# Substitutions in a minibinder against a Lactobacillales serine hydrolase

The target is a serine hydrolase from Lactobacillales.

Target sequence: MKDVLQFLNQLYQNRDQAPYSKMLTIMKGQQTRTKIPSQLPANTVVANKTGELADVENDVGIVFKDNDPFAIVVLTNQVQNPAAERQAIGALSLAAFQK

Starting binder sequence: MSFDPAQIRRVLDEQAPLTGGFYVAILPEVMTSDGSDQQEFVLNEEGLPVLAEQARRMAAHLRRLLERIERGEDVEAELRQ

Predicted starting complex, target first:
């Protein structure tokens, strides 16, 4: 379960070096912003990667809050109401942001 | 400032009934962390084995994309998904 967080931490720690810097730049351009980014202030930079299947709403990423960047991983299965799931993920991201 | 795990737990508990497994992991201060201060939250433990496999597959996928970038390959479309 810790594998994704470990990767995200590695990505952040090496953020000034290729290839990590390029991967972060691409992830910051993620166009699916319905989960982790969805309830954050509009100017918040998020580097995220989504995973979506019929019953899965996953999102993993780094939220670049000015002085307190944090990493968040959300993994789900057997999702019956995708809108409620996305709302829950956004609410959790916002709670971590407001810390 | 300090991360409050109780606030995260309260927000999770306030969500409408969710089905299946729901796993959250947070590294509150990624800038200074070696990963030992991560916080994990689970709703509906029924799905945990499936979620563990999903985590392994996601991490492997991300590492393969990083390796492809290192080789000079274009992975932008795949990372958008």
């Amino acid at each position: 379960m810790k594998d994704v967080l470990q990767f995200l931490n590695q990505l952040y720690q090496n953020r000034d070096q290729a290839p990590y810097s390029k991967m972060l730049t691409i992830m910051k351009g993620q166009q699916t912003r319905t989960k982790i980014p969805s309830q954050l202030p509009a100017n918040t930079v998020v580097a995220n990667k989504t995973g979506e299947l019929a019953d899965v709403e996953n999102d993993v990423g780094i939220v670049f809050k000015d002085n307190d960047p944090f990493a968040i991983v959300v993994l789900t299965n057997q999702v019956q109401n995708p809108a409620a799931e996305r709302q829950a993920i956004g609410a959790l991201s916002l709670a971590a942001f407001q810390k | 400032m300090s991360f409050d795990p109780a606030q995260i737990r309260r927000v999770l508990d306030e969500q409408a009934p969710l089905t299946g497994g729901f796993y959250v992991a947070i590294l509150p201060e990624v800038m200074t962390s070696d990963g030992s201060d991560q916080q994990e939250f689970v709703l509906n433990e029924e799905g945990l084995p499936v979620l563990a496999e999903q985590a392994r597959r996601m991490a492997a996928h991300l590492r393969r994309l990083l390796e492809r970038i290192e080789r000079g390959e274009d992975v932008e479309a795949e990372l958008r998904q």

All structures and binding outcomes here are computed predictions, with no measured affinities behind them.

## Helix 1 and strand 1

Thr19Ile replaces a binder helix 1 residue that hydrogen-bonds to the backbone of target Gln78 and Gln80. The variant is predicted to match the starting design, which remains the incumbent. Ile19 lacks the hydroxyl and keeps no steady contact, so these bonds appear dispensable, or are offset by a new one between binder Gln54 and target Asn58.

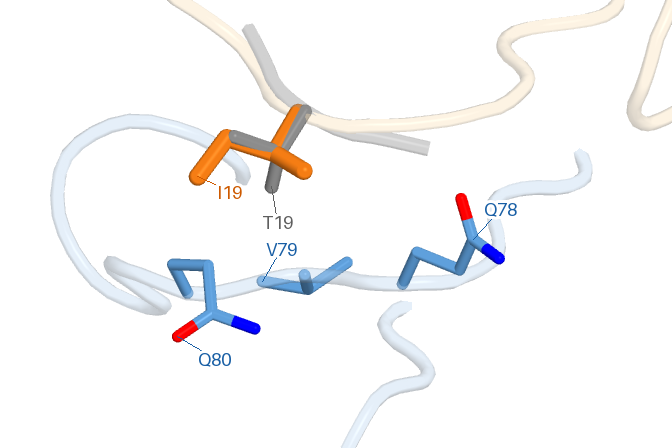
Thr19Ile beside target Gln78, Val79 and Gln80, with the old side chain gray, the new one orange and target residues blue. Dashes in these pictures mark polar contacts in a single prediction; the text follows the consensus of the predictions, so the two can differ.

Pro28Leu alters a strand 1 residue that only grazes target Asp68, Pro69 and Phe70. The complex shows improved predicted binding, and this variant becomes the incumbent. Leu28 packs against target Ile72 and Ala96, and the strand shifts so that binder Tyr23 pairs with target Asn77. Leucine probably helps by covering nonpolar surface and supplying the backbone NH that proline lacks.

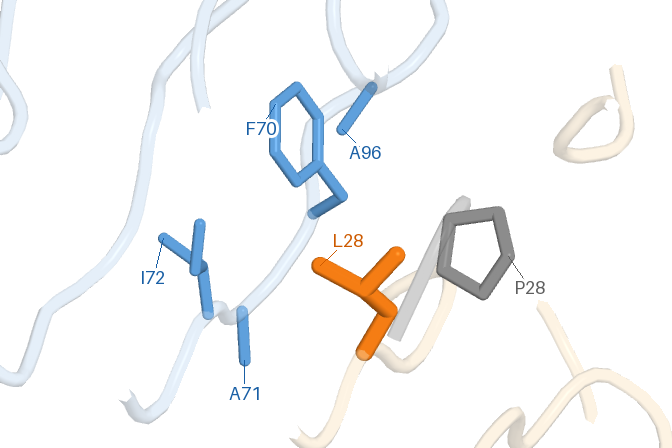
Pro28Leu with target Phe70, Ala71, Ile72 and Ala96, the old binder superposed on the new pose.

Met31Glu is combined with Val75Ile. Binder Met31 lies against target Asn9, Tyr12 and Pro69 through Ala71, with backbone bonds to Gln13 and Pro69; binder Val75 brushes target Ile26. The pair is expected to weaken binding greatly and is discarded. The pose shifts and Glu31 holds no steady contact, while Ile75 still brushes target Ile26. A charge on this largely nonpolar patch is the likelier cause, though neither substitution is isolated.

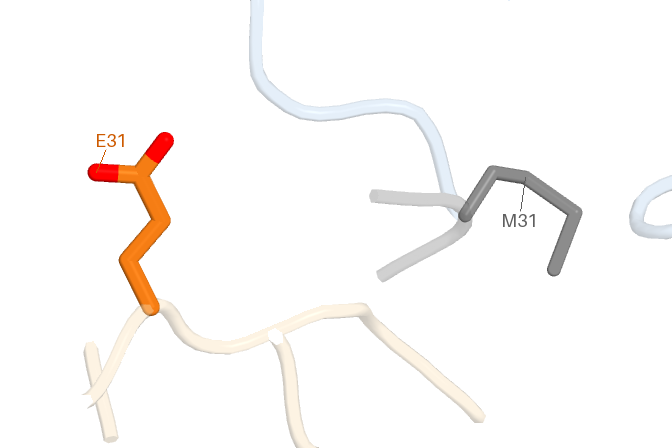
Met31Glu, the old binder superposed on the new pose, with no target residue near enough to draw.

## The strands and neighboring positions

Gln38Met and Glu78Ala change binder residues that rest on target Leu5 and skim target Lys49, respectively. Predicted binding matches the incumbent's, and neither is kept. Both contacts persist, suggesting that neither depends on a polar side chain.

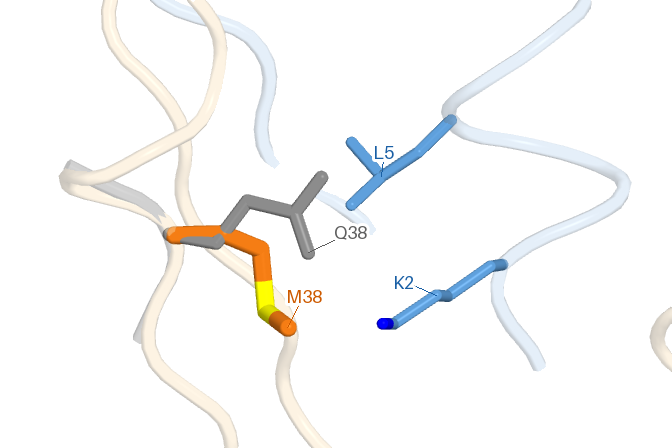
Gln38Met with target Lys2 and Leu5.

Ser2Pro accompanies Ile26Leu. Binder Ser2 hardly reaches target Lys99, while binder Ile26 packs on target Val74 and Leu92. The modelled complex shows improved binding, and both substitutions enter the incumbent. Pro2 meets target Asp68, and Leu26 sits against target Ile72 and Leu92. A stiffer terminus or a better hydrophobic fit could be responsible.

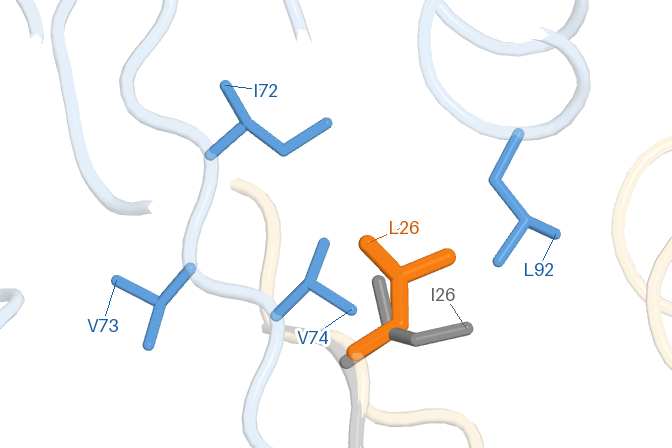
Ile26Leu with target Ile72, Val73, Val74 and Leu92.

Val24Thr adds a hydroxyl to a binder loop residue that packs on target Thr76. It is expected to leave binding about as is, and the incumbent stands. Thr24 lies only loosely against target Val74 through Thr76 and Glu85, apparently finding no hydrogen-bond partner in this pose.

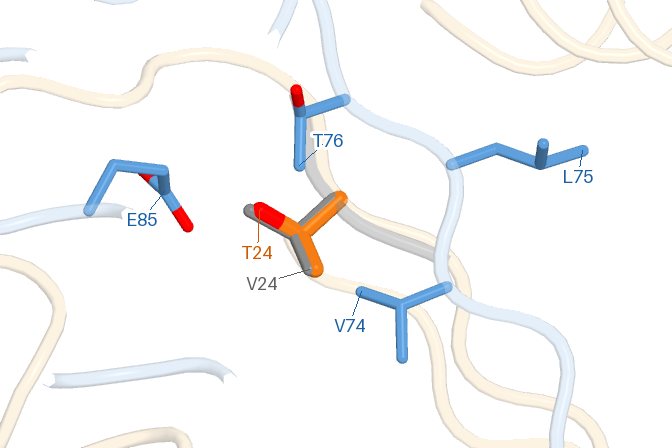
Val24Thr with target Val74, Leu75, Thr76 and Glu85.

Val30Leu is paired with Glu70His. Binder Val30 grazes target Pro69 and Phe70, and binder Glu70 rests on target Pro19. The variant is predicted to match the incumbent and is set aside. Leu30 remains peripheral and His70 keeps the proline contact, which evidently needs no negative charge.

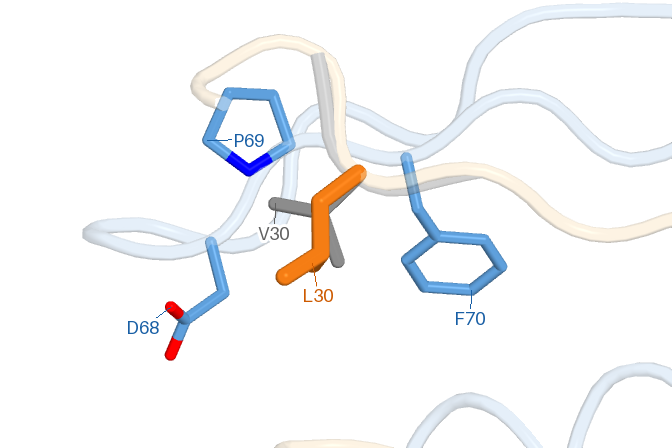
Val30Leu with target Asp68, Pro69 and Phe70.

Val24Thr is next combined with Glu46Asp. Binder Val24 packs on target Thr76, whereas Glu46, in helix 2, has no steady target contact. The complex shows improved predicted binding, and both are carried forward. Thr24 now hydrogen-bonds to the backbone of target Gln78 and packs on Val79. The strand shifts again, releasing binder Tyr23 from target Asn77, and the binder's N-terminus gains contacts with target Asp68 and Lys99. Val24Thr alone was neutral, so Asp46 seems to matter, but it makes no steady contact that would explain how.

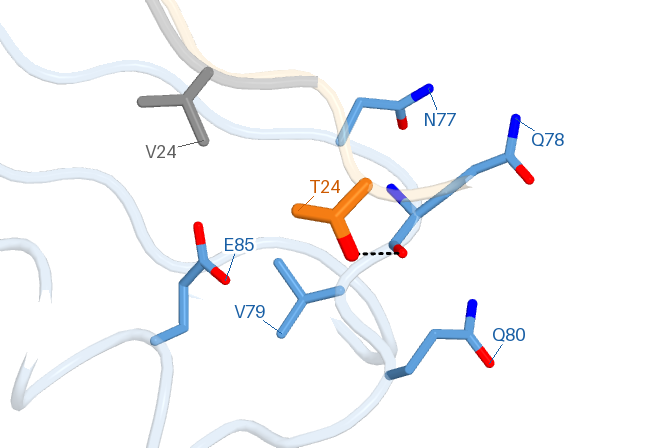
Val24Thr with target Asn77 through Gln80 and Glu85, the old binder superposed on the new pose.

Leu27Gly and Leu48Tyr alter two binder residues that pack on target Met1; Leu27 also pairs through its backbone with target Leu75. Binding is expected to stay much the same, and neither is adopted. Gly27 preserves the pairing, while binder Tyr48, Glu29 and Leu51 contact the methionine, perhaps compensating for the missing side chain.

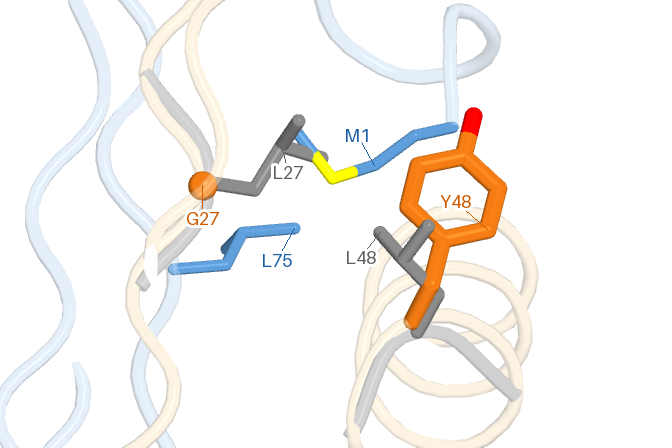
Leu27Gly and Leu48Tyr with target Met1 and Leu75.

## The helices and the strand between them

Arg80Lys changes a binder helix 3 residue that hydrogen-bonds to the backbone of target Ile26 and Gly29. The variant is predicted to match the incumbent, which is retained. Lys80 packs on both residues without those bonds, suggesting that they contribute little.

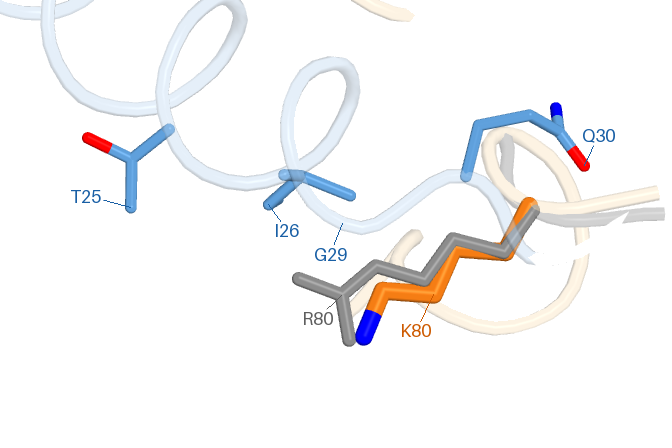
Arg80Lys with target Thr25, Ile26, Gly29 and Gln30.

Ser33Met comes with Leu48Ile. Binder Ser33 touches target Tyr12 and hydrogen-bonds to Gln13 and Pro69; binder Leu48 packs on target Met1. The computed complex shows essentially unchanged binding, and the pair is dropped. Ile48 keeps its contact, and Met33 reaches target Ile62, Phe70 and Ala71. The added packing may merely offset the lost bond from the serine hydroxyl.

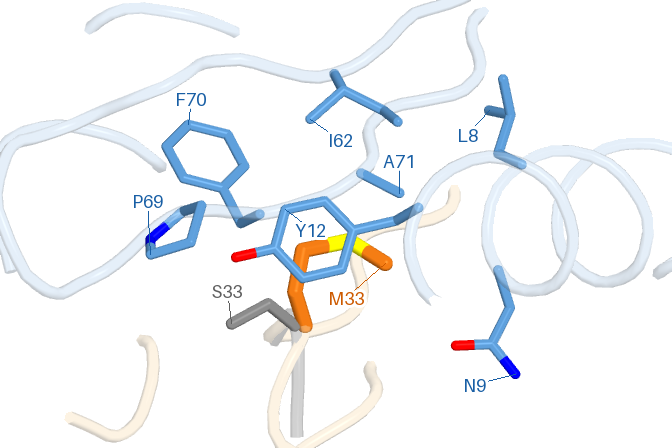
Ser33Met with target Leu8, Asn9, Tyr12, Ile62 and Pro69 through Ala71.

Phe3Tyr is combined with Leu28Phe. Binder Phe3 packs on target Phe70, Ala96 and Lys99, and binder Leu28 on target Ile72 and Leu92. The pair is expected to leave binding about level and is not kept. Tyr3 loses target Lys99, while Phe28 adds target Val74, so this hydrophobic surface seems able to accommodate a ring.

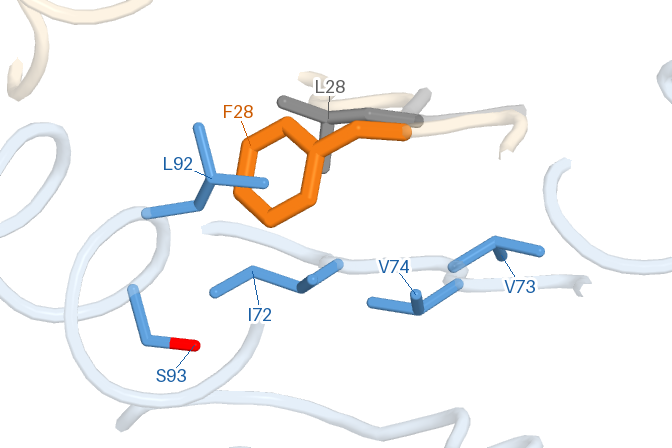
Leu28Phe with target Ile72, Val73, Val74, Leu92 and Ser93.

Leu18Thr accompanies Leu28Met. Binder Leu18 lightly contacts target Asn81 and Ala84, while binder Leu28 covers target Ile72 and Leu92. The variant is predicted to underperform the incumbent by a wide margin and is rejected. Thr18 stays peripheral, but Met28 loses target Leu92. Binder Tyr23 pairs with target Asn77 again, and N-terminal contacts are lost. Flexible methionine may anchor the strand less well, although threonine could also destabilize helix 1.

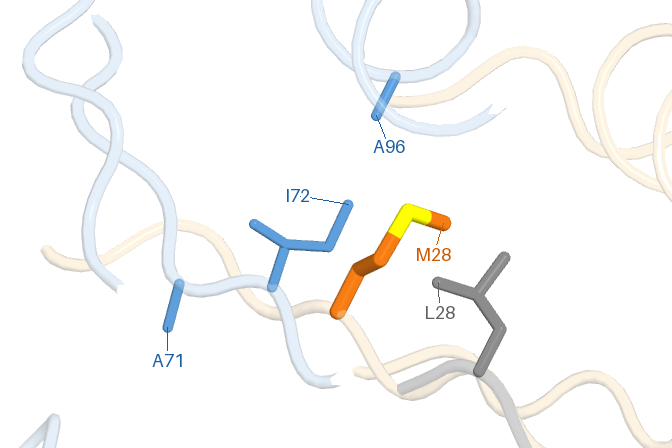
Leu28Met with target Ala71, Ile72 and Ala96, the old binder superposed on the new pose.

Ile8Phe is paired with Leu79Gln. Binder Ile8 packs on target Ala95 and Ala96; binder Leu79 packs on target Met23, Ile26 and Met27, with a backbone bond to Gln30. The complex shows impaired predicted binding, so the incumbent stands. Gln79 only skims target Ile26 and Lys49. Phe8 adds target Leu92, but binder Val11 and Gln15 each lose a contact with that target helix. Lost hydrophobic packing at position 79 and crowding at position 8 are both plausible causes.

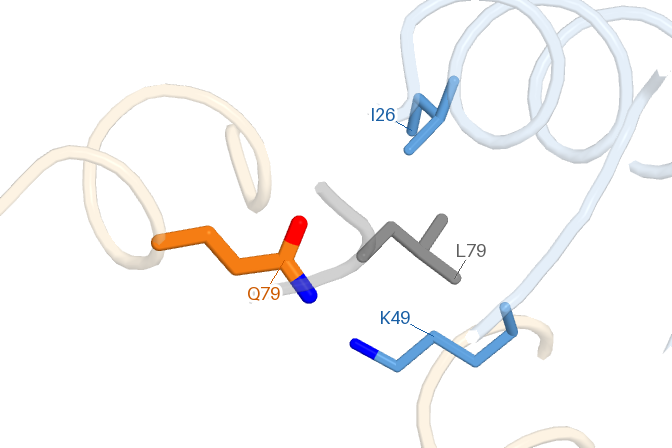
Leu79Gln with target Ile26 and Lys49, the old binder superposed on the new pose.

Val11Gln comes with Leu51Met. Binder Val11 lies on target Ala91, Leu92 and Ala95, and binder Leu51 on target Leu75 through Asn77. Little change in binding is expected, and neither is retained. Gln11 keeps the same partners, presumably through its methylene groups, while Met51 loses target Asn77.

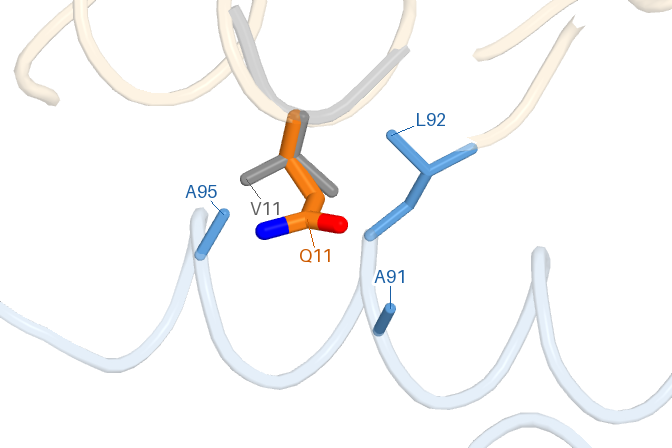
Val11Gln with target Ala91, Leu92 and Ala95.

Glu29Lys reverses the charge of a binder strand 1 residue that packs on target Lys2 and Leu5 and pairs with the Val73 backbone. The variant is predicted to bind far more weakly than the incumbent and is discarded. Lys29 keeps only target Leu5. Repulsion from target Lys2 probably disrupts the strand pairing.

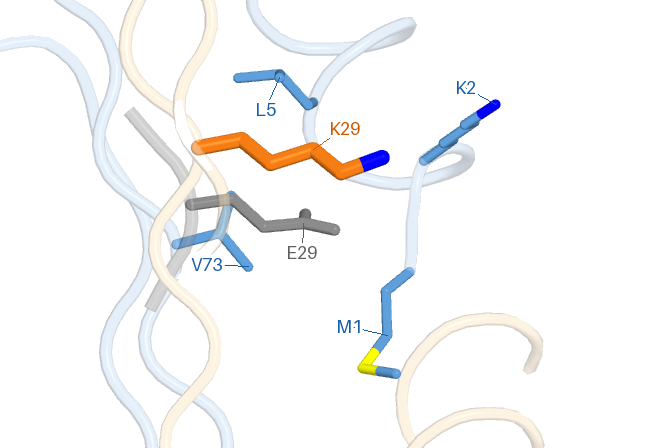
Glu29Lys with target Met1, Lys2, Leu5 and Val73.

## The complete interface

The best design carries Ser2Pro, Val24Thr, Ile26Leu, Pro28Leu and Glu46Asp. It is predicted to bind far better than the starting design, with a confidently modelled interface.

Final binder sequence: MPFDPAQIRRVLDEQAPLTGGFYTALLLEVMTSDGSDQQEFVLNEDGLPVLAEQARRMAAHLRRLLERIERGEDVEAELRQ

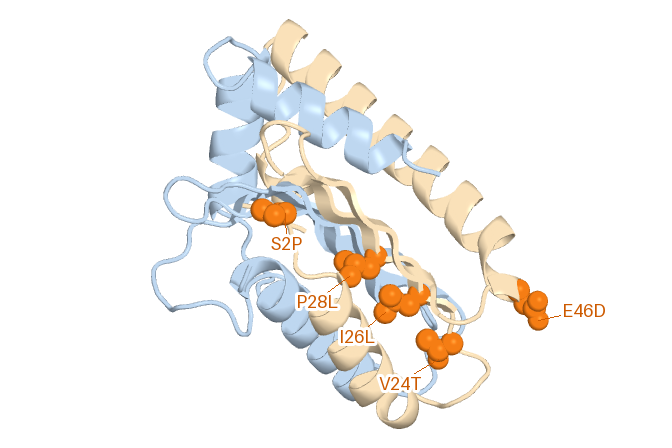
The whole final complex, with the target pale blue, the binder pale orange and side chains that differ from the start as orange spheres.

The predictions favor a binder strand paired along target Pro69 to Asn77, through the backbones of binder positions 25, 27, 29, 31 and 33. Leucines at 26 and 28 cover target Ile72, Val74 and Leu92. Glutamate suits position 29, beside target Lys2, and methionine suits 31, against target Leu5 and Asn9. Thr24 reaches the target Gln78 backbone, but is favored only alongside Asp46.

Around the strand, the models favor mostly hydrophobic packing: binder Phe3 and Ile8 near target Ala96, Leu62 and Leu66 on target Phe7 and Met23, and Leu79 on target Met23, Ile26 and Met27. The clearest choices to avoid are proline at binder position 28 and lysine at 29. Glu31, Met28, Thr18, Phe8 and Gln79 in the binder also warrant caution, although each was tested only alongside another substitution.